Designing a minibinder for a phage ABA sandwich domain protein

A glutamate, set in a helix among residues from strands and loops, marks the binding site on this phage ABA sandwich domain-containing protein from Pseudomonadaceae. The binder is a helical protein of 91 residues. All structures and effects on binding described here come from a prediction model, not from laboratory measurement.

The target sequence is: MNNSSTSTAQSVTEHSGLVAVLTDLQRQGWRASELWDGEAWGPIHAIWSADEIAKHAAETELAKLRFLSESTAGHEGVMLLVWGNSPIELIADMTMANGFGEAVELAQRSVWPHYPEEE

The starting binder is: SMAEKARKKFNEMLAEFEKNADGMSNEEKIKALFRIARAFRPVQRHSSEEYAEKAAEELIKAAEKKLPDDPKAVKGFKKRVRAILNFYKNQ

Backbone model:
């Protein structure tokens, strides 16, 4: 039924979806290190929870998060966020190098089990 | 090549959307456009800047043409496509 698919998508907010993605990326060994606010990269303070990171990333409609690999020095990735749409669409693009793209896709499937095959 | 495969897939999806959109609800159109925006990512990654800019413009024009009664959705979609287009320029 259309409503159950729609209800599943609507039960996750943009905020809670990003918190879940950040949490799974950390489990995979990818730590959020910097936030781009449209003008400059700034540090993500070590004491910030995933909730606090998501709160700050939501301050602009378009934001970027930089991640560092905890297992492979020098490996980084960037995630592009576009707020204001359905939660499944929040992450608009990401770095594909260094295994980061695969990590993001895995994290998205942990939040939305049918991502990106929902269609 | 990766570029040729990405461009072919993107162009096929956009053409199919333009062909079928008049029979879709606005919700269905928006969902389809977001799928095409995801297919645009490898076009941007593997094509020249000039090609990627033209592809982004064609996608935006299709959204404008097929969603004339939902300017808020079109505005948001344009912003998304442009953000994807420019994402790797700042890396």
């Amino acid at each position: 039924m259309n409503n159950s698919s729609t209800s599943t998508a609507q039960s996750v907010t943009e905020h809670s979806g990003l918190v879940a993605v950040l949490t799974d990326l950390q489990r995979q060994g990818w730590r959020a290190s910097e936030l781009w606010d449209g003008e400059a990269w700034g540090p993500i303070h070590a004491i910030w929870s995933a909730d606090e990171i998501a709160k700050h990333a939501a301050e602009t409609e378009l934001a970027k998060l930089r991640f560092l690999s905890e297992s492979t020095a020098g490996h980084e990735g960037v995630m592009l966020l576009v707020w204001g749409n359905s939660p499944i669409e929040l992450i608009a693009d990401m770095t594909m190098a260094n295994g980061f793209g695969e990590a993001v896709e895995l994290a998205q499937r942990s939040v939305w089990p049918h991502y990106p095959e929902e269609e | 090549s990766m570029a040729e495969k990405a461009r072919k897939k993107f162009n096929e999806m956009l053409a199919e959307f333009e062909k079928n959109a008049d029979g879709m609800s606005n919700e269905e159109k928006i969902k389809a456009l977001f799928r095409i925006a995801r297919a645009f990512r490898p076009v941007q990654r593997h094509s020249s800047e000039e090609y990627a800019e033209k592809a982004a413009e064609e996608l935006i024009k299709a959204a404008e043409k097929k969603l004339p009664d939902d300017p808020k959705a079109v505005k948001g979609f344009k912003k998304r496509v442009r953000a994807i287009l420019n994402f790797y320029k700042n890396q």

That glutamate is the target's E89. From the binder's second helix, F34 rests against target N85 and E89, R38 forms a salt bridge with E89, and R41 and R45 pair with target D93. From its fourth helix, K79 pairs with target E61, R80 reaches E89 and A92, and A83, I84 and F87 lie on the target's strands. Each variant makes one mutation in the working design, the best binder so far, and is compared with it.

1. Does A83G make a better binder, a worse one or an equivalent one? A better one, by prediction. In the fourth helix, the binder's A83 packs against target L62 and L80, which glycine only grazes. Binder R80 gains contact with target V82 and a hydrogen bond to N85, while binder F87 trades packing on target K64 for a backbone hydrogen bond. Removing the methyl group may let the helix settle more favorably on the strands. A83G enters the working design.

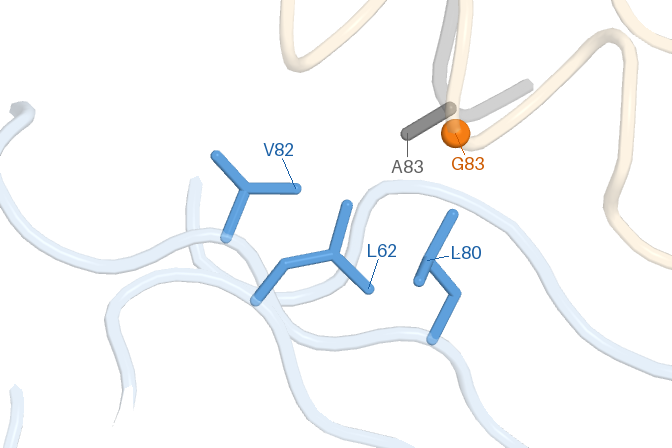
A83G beside target L62, L80 and V82, with the old side chain in gray, the new one in orange and target residues in blue. In every panel, a dashed line is a polar contact in that particular model; some don't hold up in repeat predictions, and the text doesn't count them.

2. What happens to binding with R45D? Predicted binding falls sharply. The binder's R45, in the second helix, forms a salt bridge with target D93 and lies against M96. With aspartate there, the model cannot place the binder reliably. A negative charge facing D93 is a likely liability, though the loss of arginine itself may be enough. R45 stays.

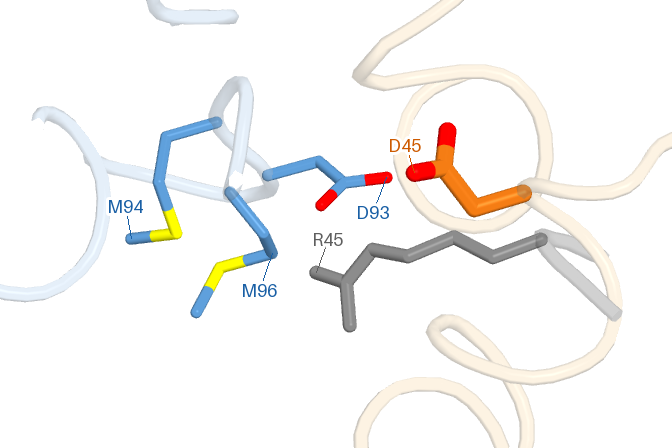
R45D laid onto the earlier design's pose, with target D93, M94 and M96.

3. Is R45K a good idea or a bad one for binding? A bad one, with a large drop in predicted affinity. Lysine keeps the positive charge, yet again no dependable pose emerges. Taken with R45D, this suggests that target D93 and M96 need arginine's reach and its broad, flat guanidinium group, beyond charge alone. The mutation is discarded.

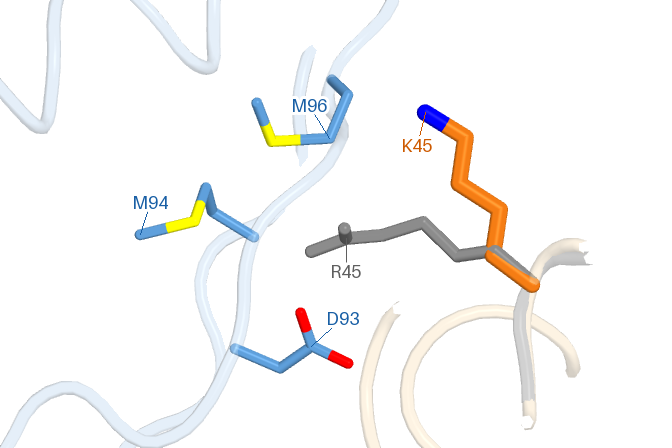
R45K laid onto the earlier design's pose, with target D93, M94 and M96.

4. How does F34L compare: better, worse or equivalent? Far worse, as modelled. The binder's F34 covers target N85 and E89, whereas leucine holds no lasting contact. Along the same helix, R38 and R45 lose their salt bridges and R41 its hydrogen bond to the target A92 backbone, although binder R80 gains a salt bridge with E89. The ring seems to help position the whole second helix, and it stays.

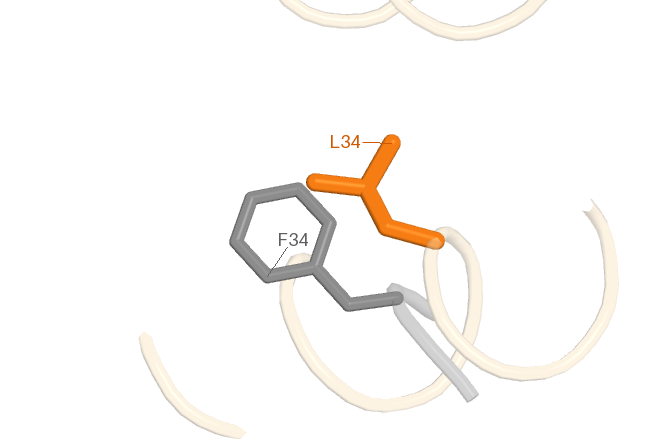
F34L with the old binder laid onto the new pose, where no target residue is close enough to draw.

5. What does F34A do to binding? Computed binding decreases. Alanine still touches target E89 but no longer N85. Binder R80 loses its contacts with target V82 and N85, while binder I84 gains packing on A92. This again points to the value of a broad ring, though the contacts leave unclear why alanine costs less than leucine. F34 is kept.

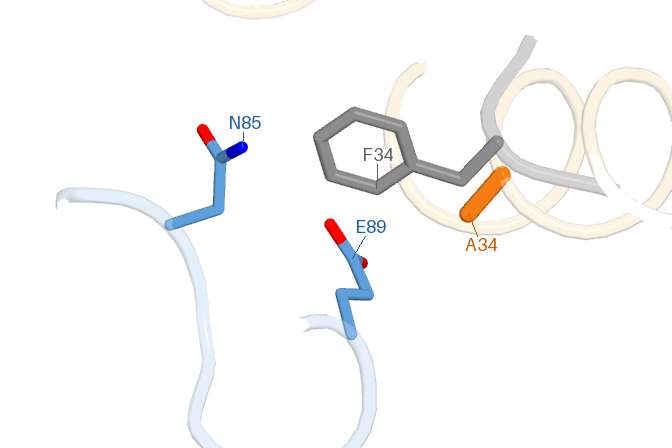
F34A with target N85 and E89.

6. Would P42N help or hurt? It helps, and predicted affinity rises. The binder's P42, in the second helix, has no consistent contact with the target. Asparagine makes a hydrogen bond to target E118, in a loop near the chain's end, and binder R45 gains one to the target M94 backbone. Replacing proline also restores a backbone NH, which may steady the helix. P42N joins A83G in the working design.

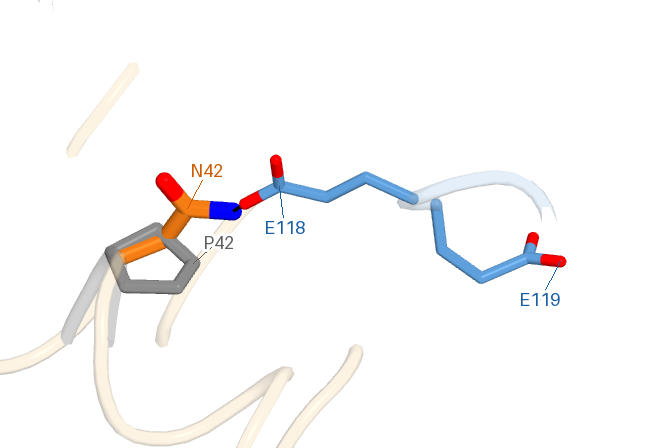
P42N with target E118 and E119.

7. Is the R38H variant stronger, weaker or equivalent? It is predicted to be much weaker. The binder's R38 pairs with target E89 and lies against P116. Histidine gives up both, instead packing on target E118 and hydrogen bonding to its side chain and backbone. Binder R80 also loses its bond to N85. A short, mostly neutral side chain apparently cannot replace the salt bridge to E89, so R38 stays.

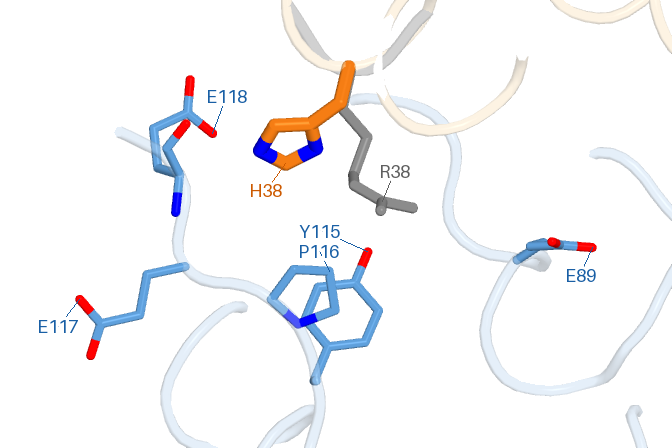
R38H with target E89, Y115, P116, E117 and E118.

8. What happens to binding if A37K is introduced? Modelled binding drops steeply. The binder's A37, in the second helix, makes no regular target contact, and with lysine there the complex has no trustworthy pose. A positive charge might seem to suit nearby target E89, but a long side chain may crowd this spot. The contacts cannot settle the cause. A37 remains.

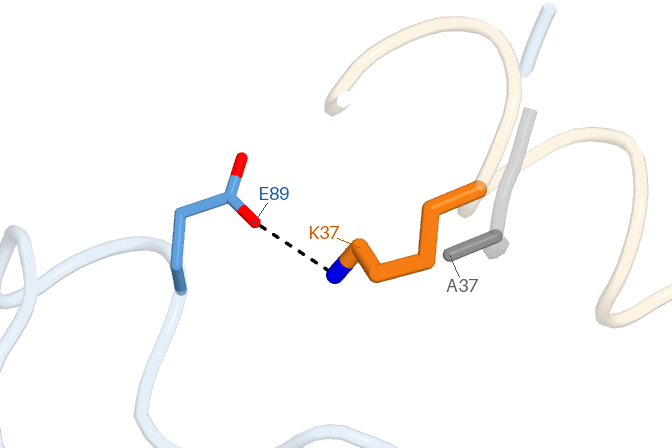
A37K with target E89.

9. Is I84W good or bad for binding? Bad, by a wide margin in the prediction. The binder's I84, in the fourth helix, sits against target D93, and tryptophan leaves the binder without a reliable placement. Its double ring is probably too bulky where the helix meets the strand. The working design keeps I84.

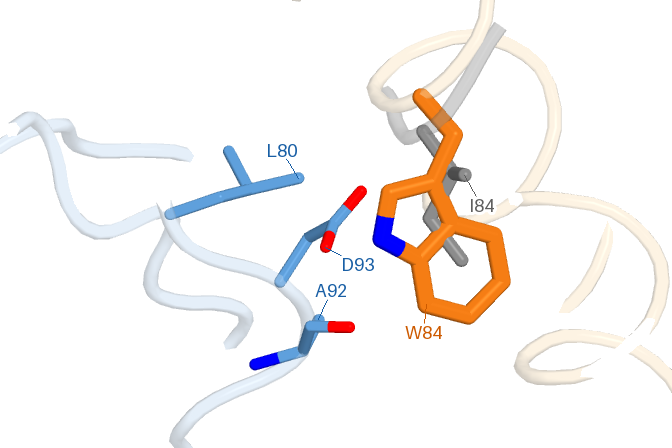
I84W with target L80, A92 and D93.

10. Does K79M give a better, worse or equivalent binder? An about equivalent one, as computed. The binder's K79 both packs on target E61 and forms a salt bridge with it. Methionine forfeits the charge pair but packs on E61 and L62, so the extra nonpolar contact may compensate. With no clear gain, K79 stays.

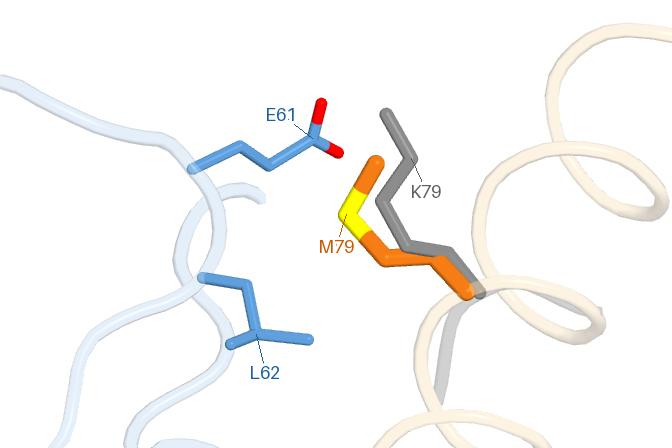
K79M with target E61 and L62.

11. How does binding respond to F87I? Predicted binding stays about level. The binder's F87, in the fourth helix, spreads over target V78, L80, D93, M94 and T95, with a backbone hydrogen bond to K64. Isoleucine retains only the packing on D93, M94 and T95. Meanwhile, binder R41 gains a salt bridge with D93 and binder Y88 packs on T95, perhaps offsetting the losses. F87 is retained.

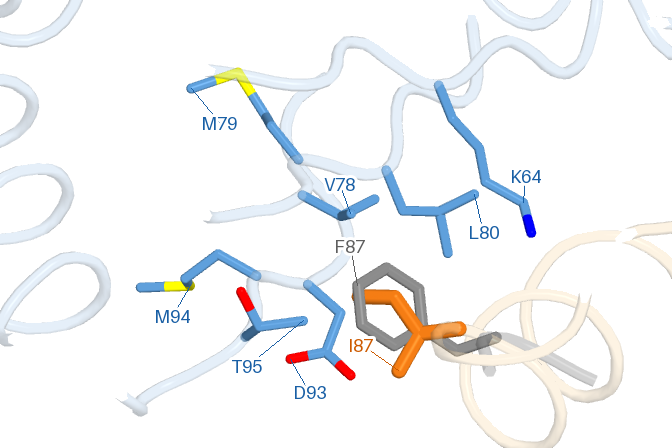
F87I with target K64, V78, M79, L80, D93, M94 and T95.

12. Is R80H a good move or a bad one? A good one, with higher predicted affinity. The binder's R80 packs on target V82, E89 and A92 and hydrogen bonds to N85 and the E89 backbone. Histidine keeps only the packing on E89 and A92. However, binder G76 gains a backbone hydrogen bond to N85, and binder K79 now reaches target L62 and V82. Near the binder's end, K89 and N90 let go of target K64, W36 and W41. The compact ring may allow a better seating of the fourth helix. R80H is carried forward with A83G and P42N.

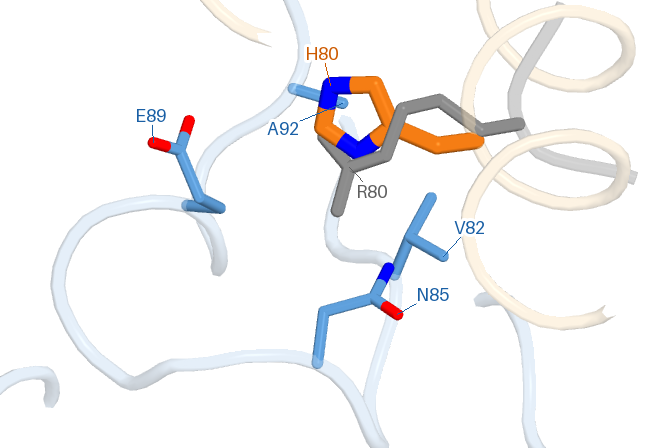
R80H with target V82, N85, E89 and A92.

13. Is F87Y better, worse or equivalent? Far worse, according to the model. The binder's F87 nestles among target K64, V78, L80 and D93 through T95. Tyrosine adds only a hydroxyl, yet the pose becomes unreliable. Since isoleucine was tolerated earlier, this pocket seems to accept a smaller nonpolar group but not a longer, polar-tipped one. F87 stays.

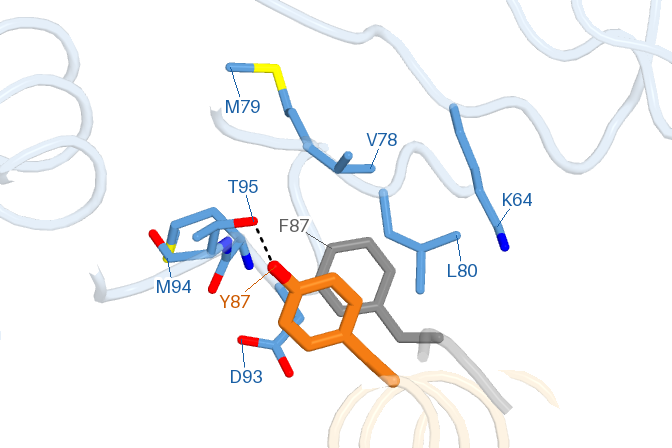
F87Y with target K64, V78, M79, L80, D93, M94 and T95.

14. What becomes of binding with G76Y? It is expected to fall substantially. The binder's G76, in the fourth helix, makes a backbone hydrogen bond to target N85. Tyrosine replaces this with packing on target G84 and N85, while binder K79 loses L62 and binder F87 loses T95. The ring plausibly props the helix away from the target, and the mutation is dropped.

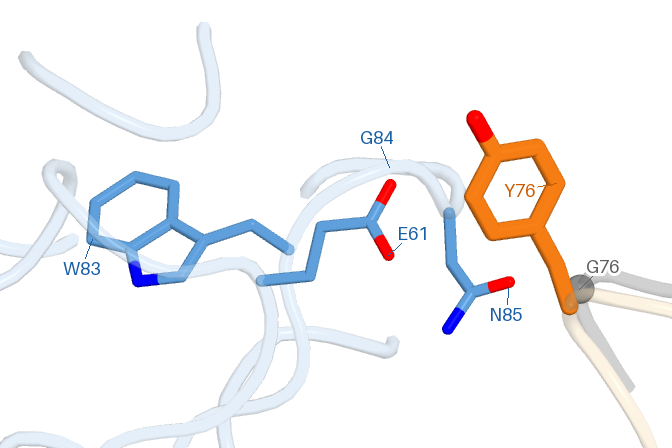
G76Y with target E61, W83, G84 and N85.

15. Does G76T help or hurt? It hurts, lowering predicted affinity. Threonine does hydrogen bond to target N85, but binder K79 loses L62 and its bond to the target W83 backbone, and binder F87 again loses T95. Both substitutions suggest that a side chain here obstructs close approach, the larger one more so. G76 is kept.

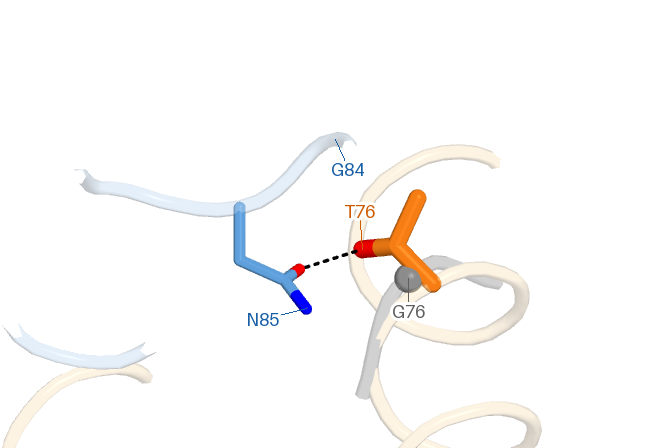
G76T with target G84 and N85.

16. Does F34Y leave the binder stronger, weaker or equivalent? Roughly equivalent, by prediction. Like phenylalanine, tyrosine packs on target E89, and it exchanges packing on N85 for a hydrogen bond. Binder N90 regains contact with target W36 and W41. Set beside leucine and alanine, this supports an aromatic ring as the useful feature. The working design is unchanged.

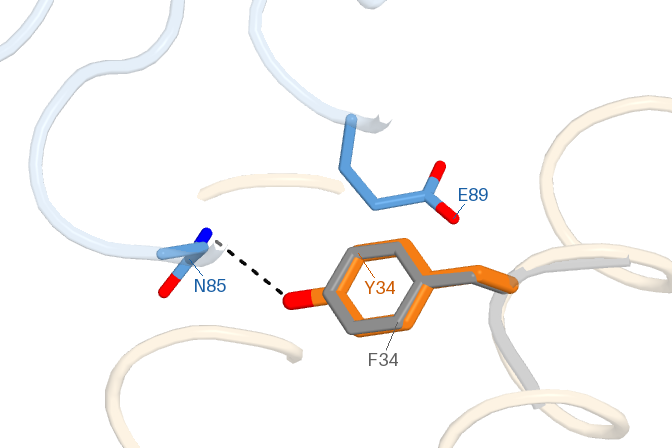
F34Y with target N85 and E89.

17. What does F77P do to binding? Computed binding declines. The binder's F77 only brushes target N85, and proline has no persistent contact. Neighboring G76 loses its backbone bond to N85, although binder N90 picks up target W36 and W41. Proline may distort the fourth helix, or the missing ring may weaken the binder's own packing. F77 remains.

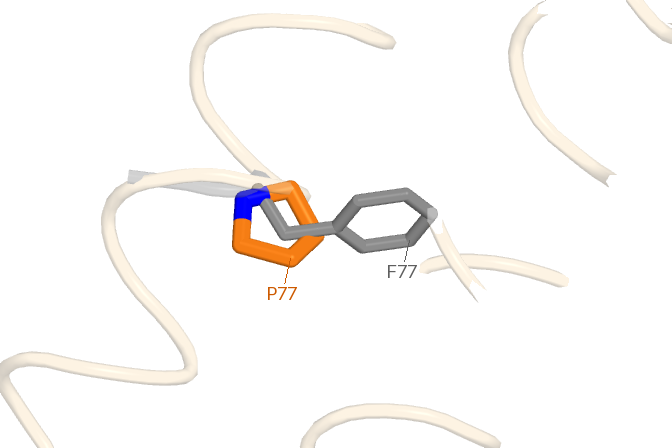
F77P, with no target residue close enough to draw.

18. Is M13E a good idea or a bad one? Neither, as predicted binding holds about steady. Position 13 lies in the binder's first helix, and neither methionine nor glutamate keeps up a contact with the target, which fits the lack of effect. The mutation is not adopted.

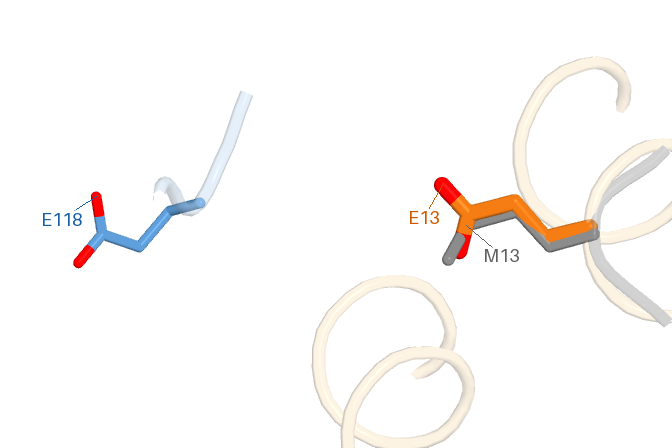
M13E with target E118.

The best design is P42N/R80H/A83G, predicted to bind far better than the starting binder, with a confidently modelled interface.

Its sequence is: SMAEKARKKFNEMLAEFEKNADGMSNEEKIKALFRIARAFRNVQRHSSEEYAEKAAEELIKAAEKKLPDDPKAVKGFKKHVRGILNFYKNQ

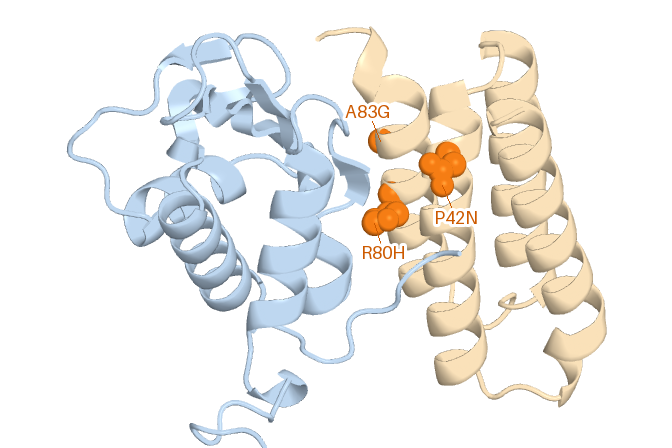
The whole final complex, with the target in pale blue, the binder in pale orange and the side chains that differ from the start as orange spheres.

On the binder's second helix, the predictions favor arginines facing the target's acidic residues: R38 for E89 and E118, and R45 for D93, with R41 packed alongside. Position 34 needs an aromatic ring, phenylalanine or tyrosine, over target N85 and E89. Asparagine is preferred to proline at 42, although its bond to E118 is not among the final design's contacts.

On the fourth helix, the predictions favor a close fit: glycine at 76 and 83, histidine at 80, isoleucine at 84 and a nonpolar side chain, phenylalanine or isoleucine, at 87. Position 79, facing target E61, accepts lysine or methionine. The changes to avoid, as modelled, are shorter replacements for R38 or R45, loss of the ring at 34, added bulk at 37, 76 or 84, a hydroxyl on the ring at 87 and proline at 77.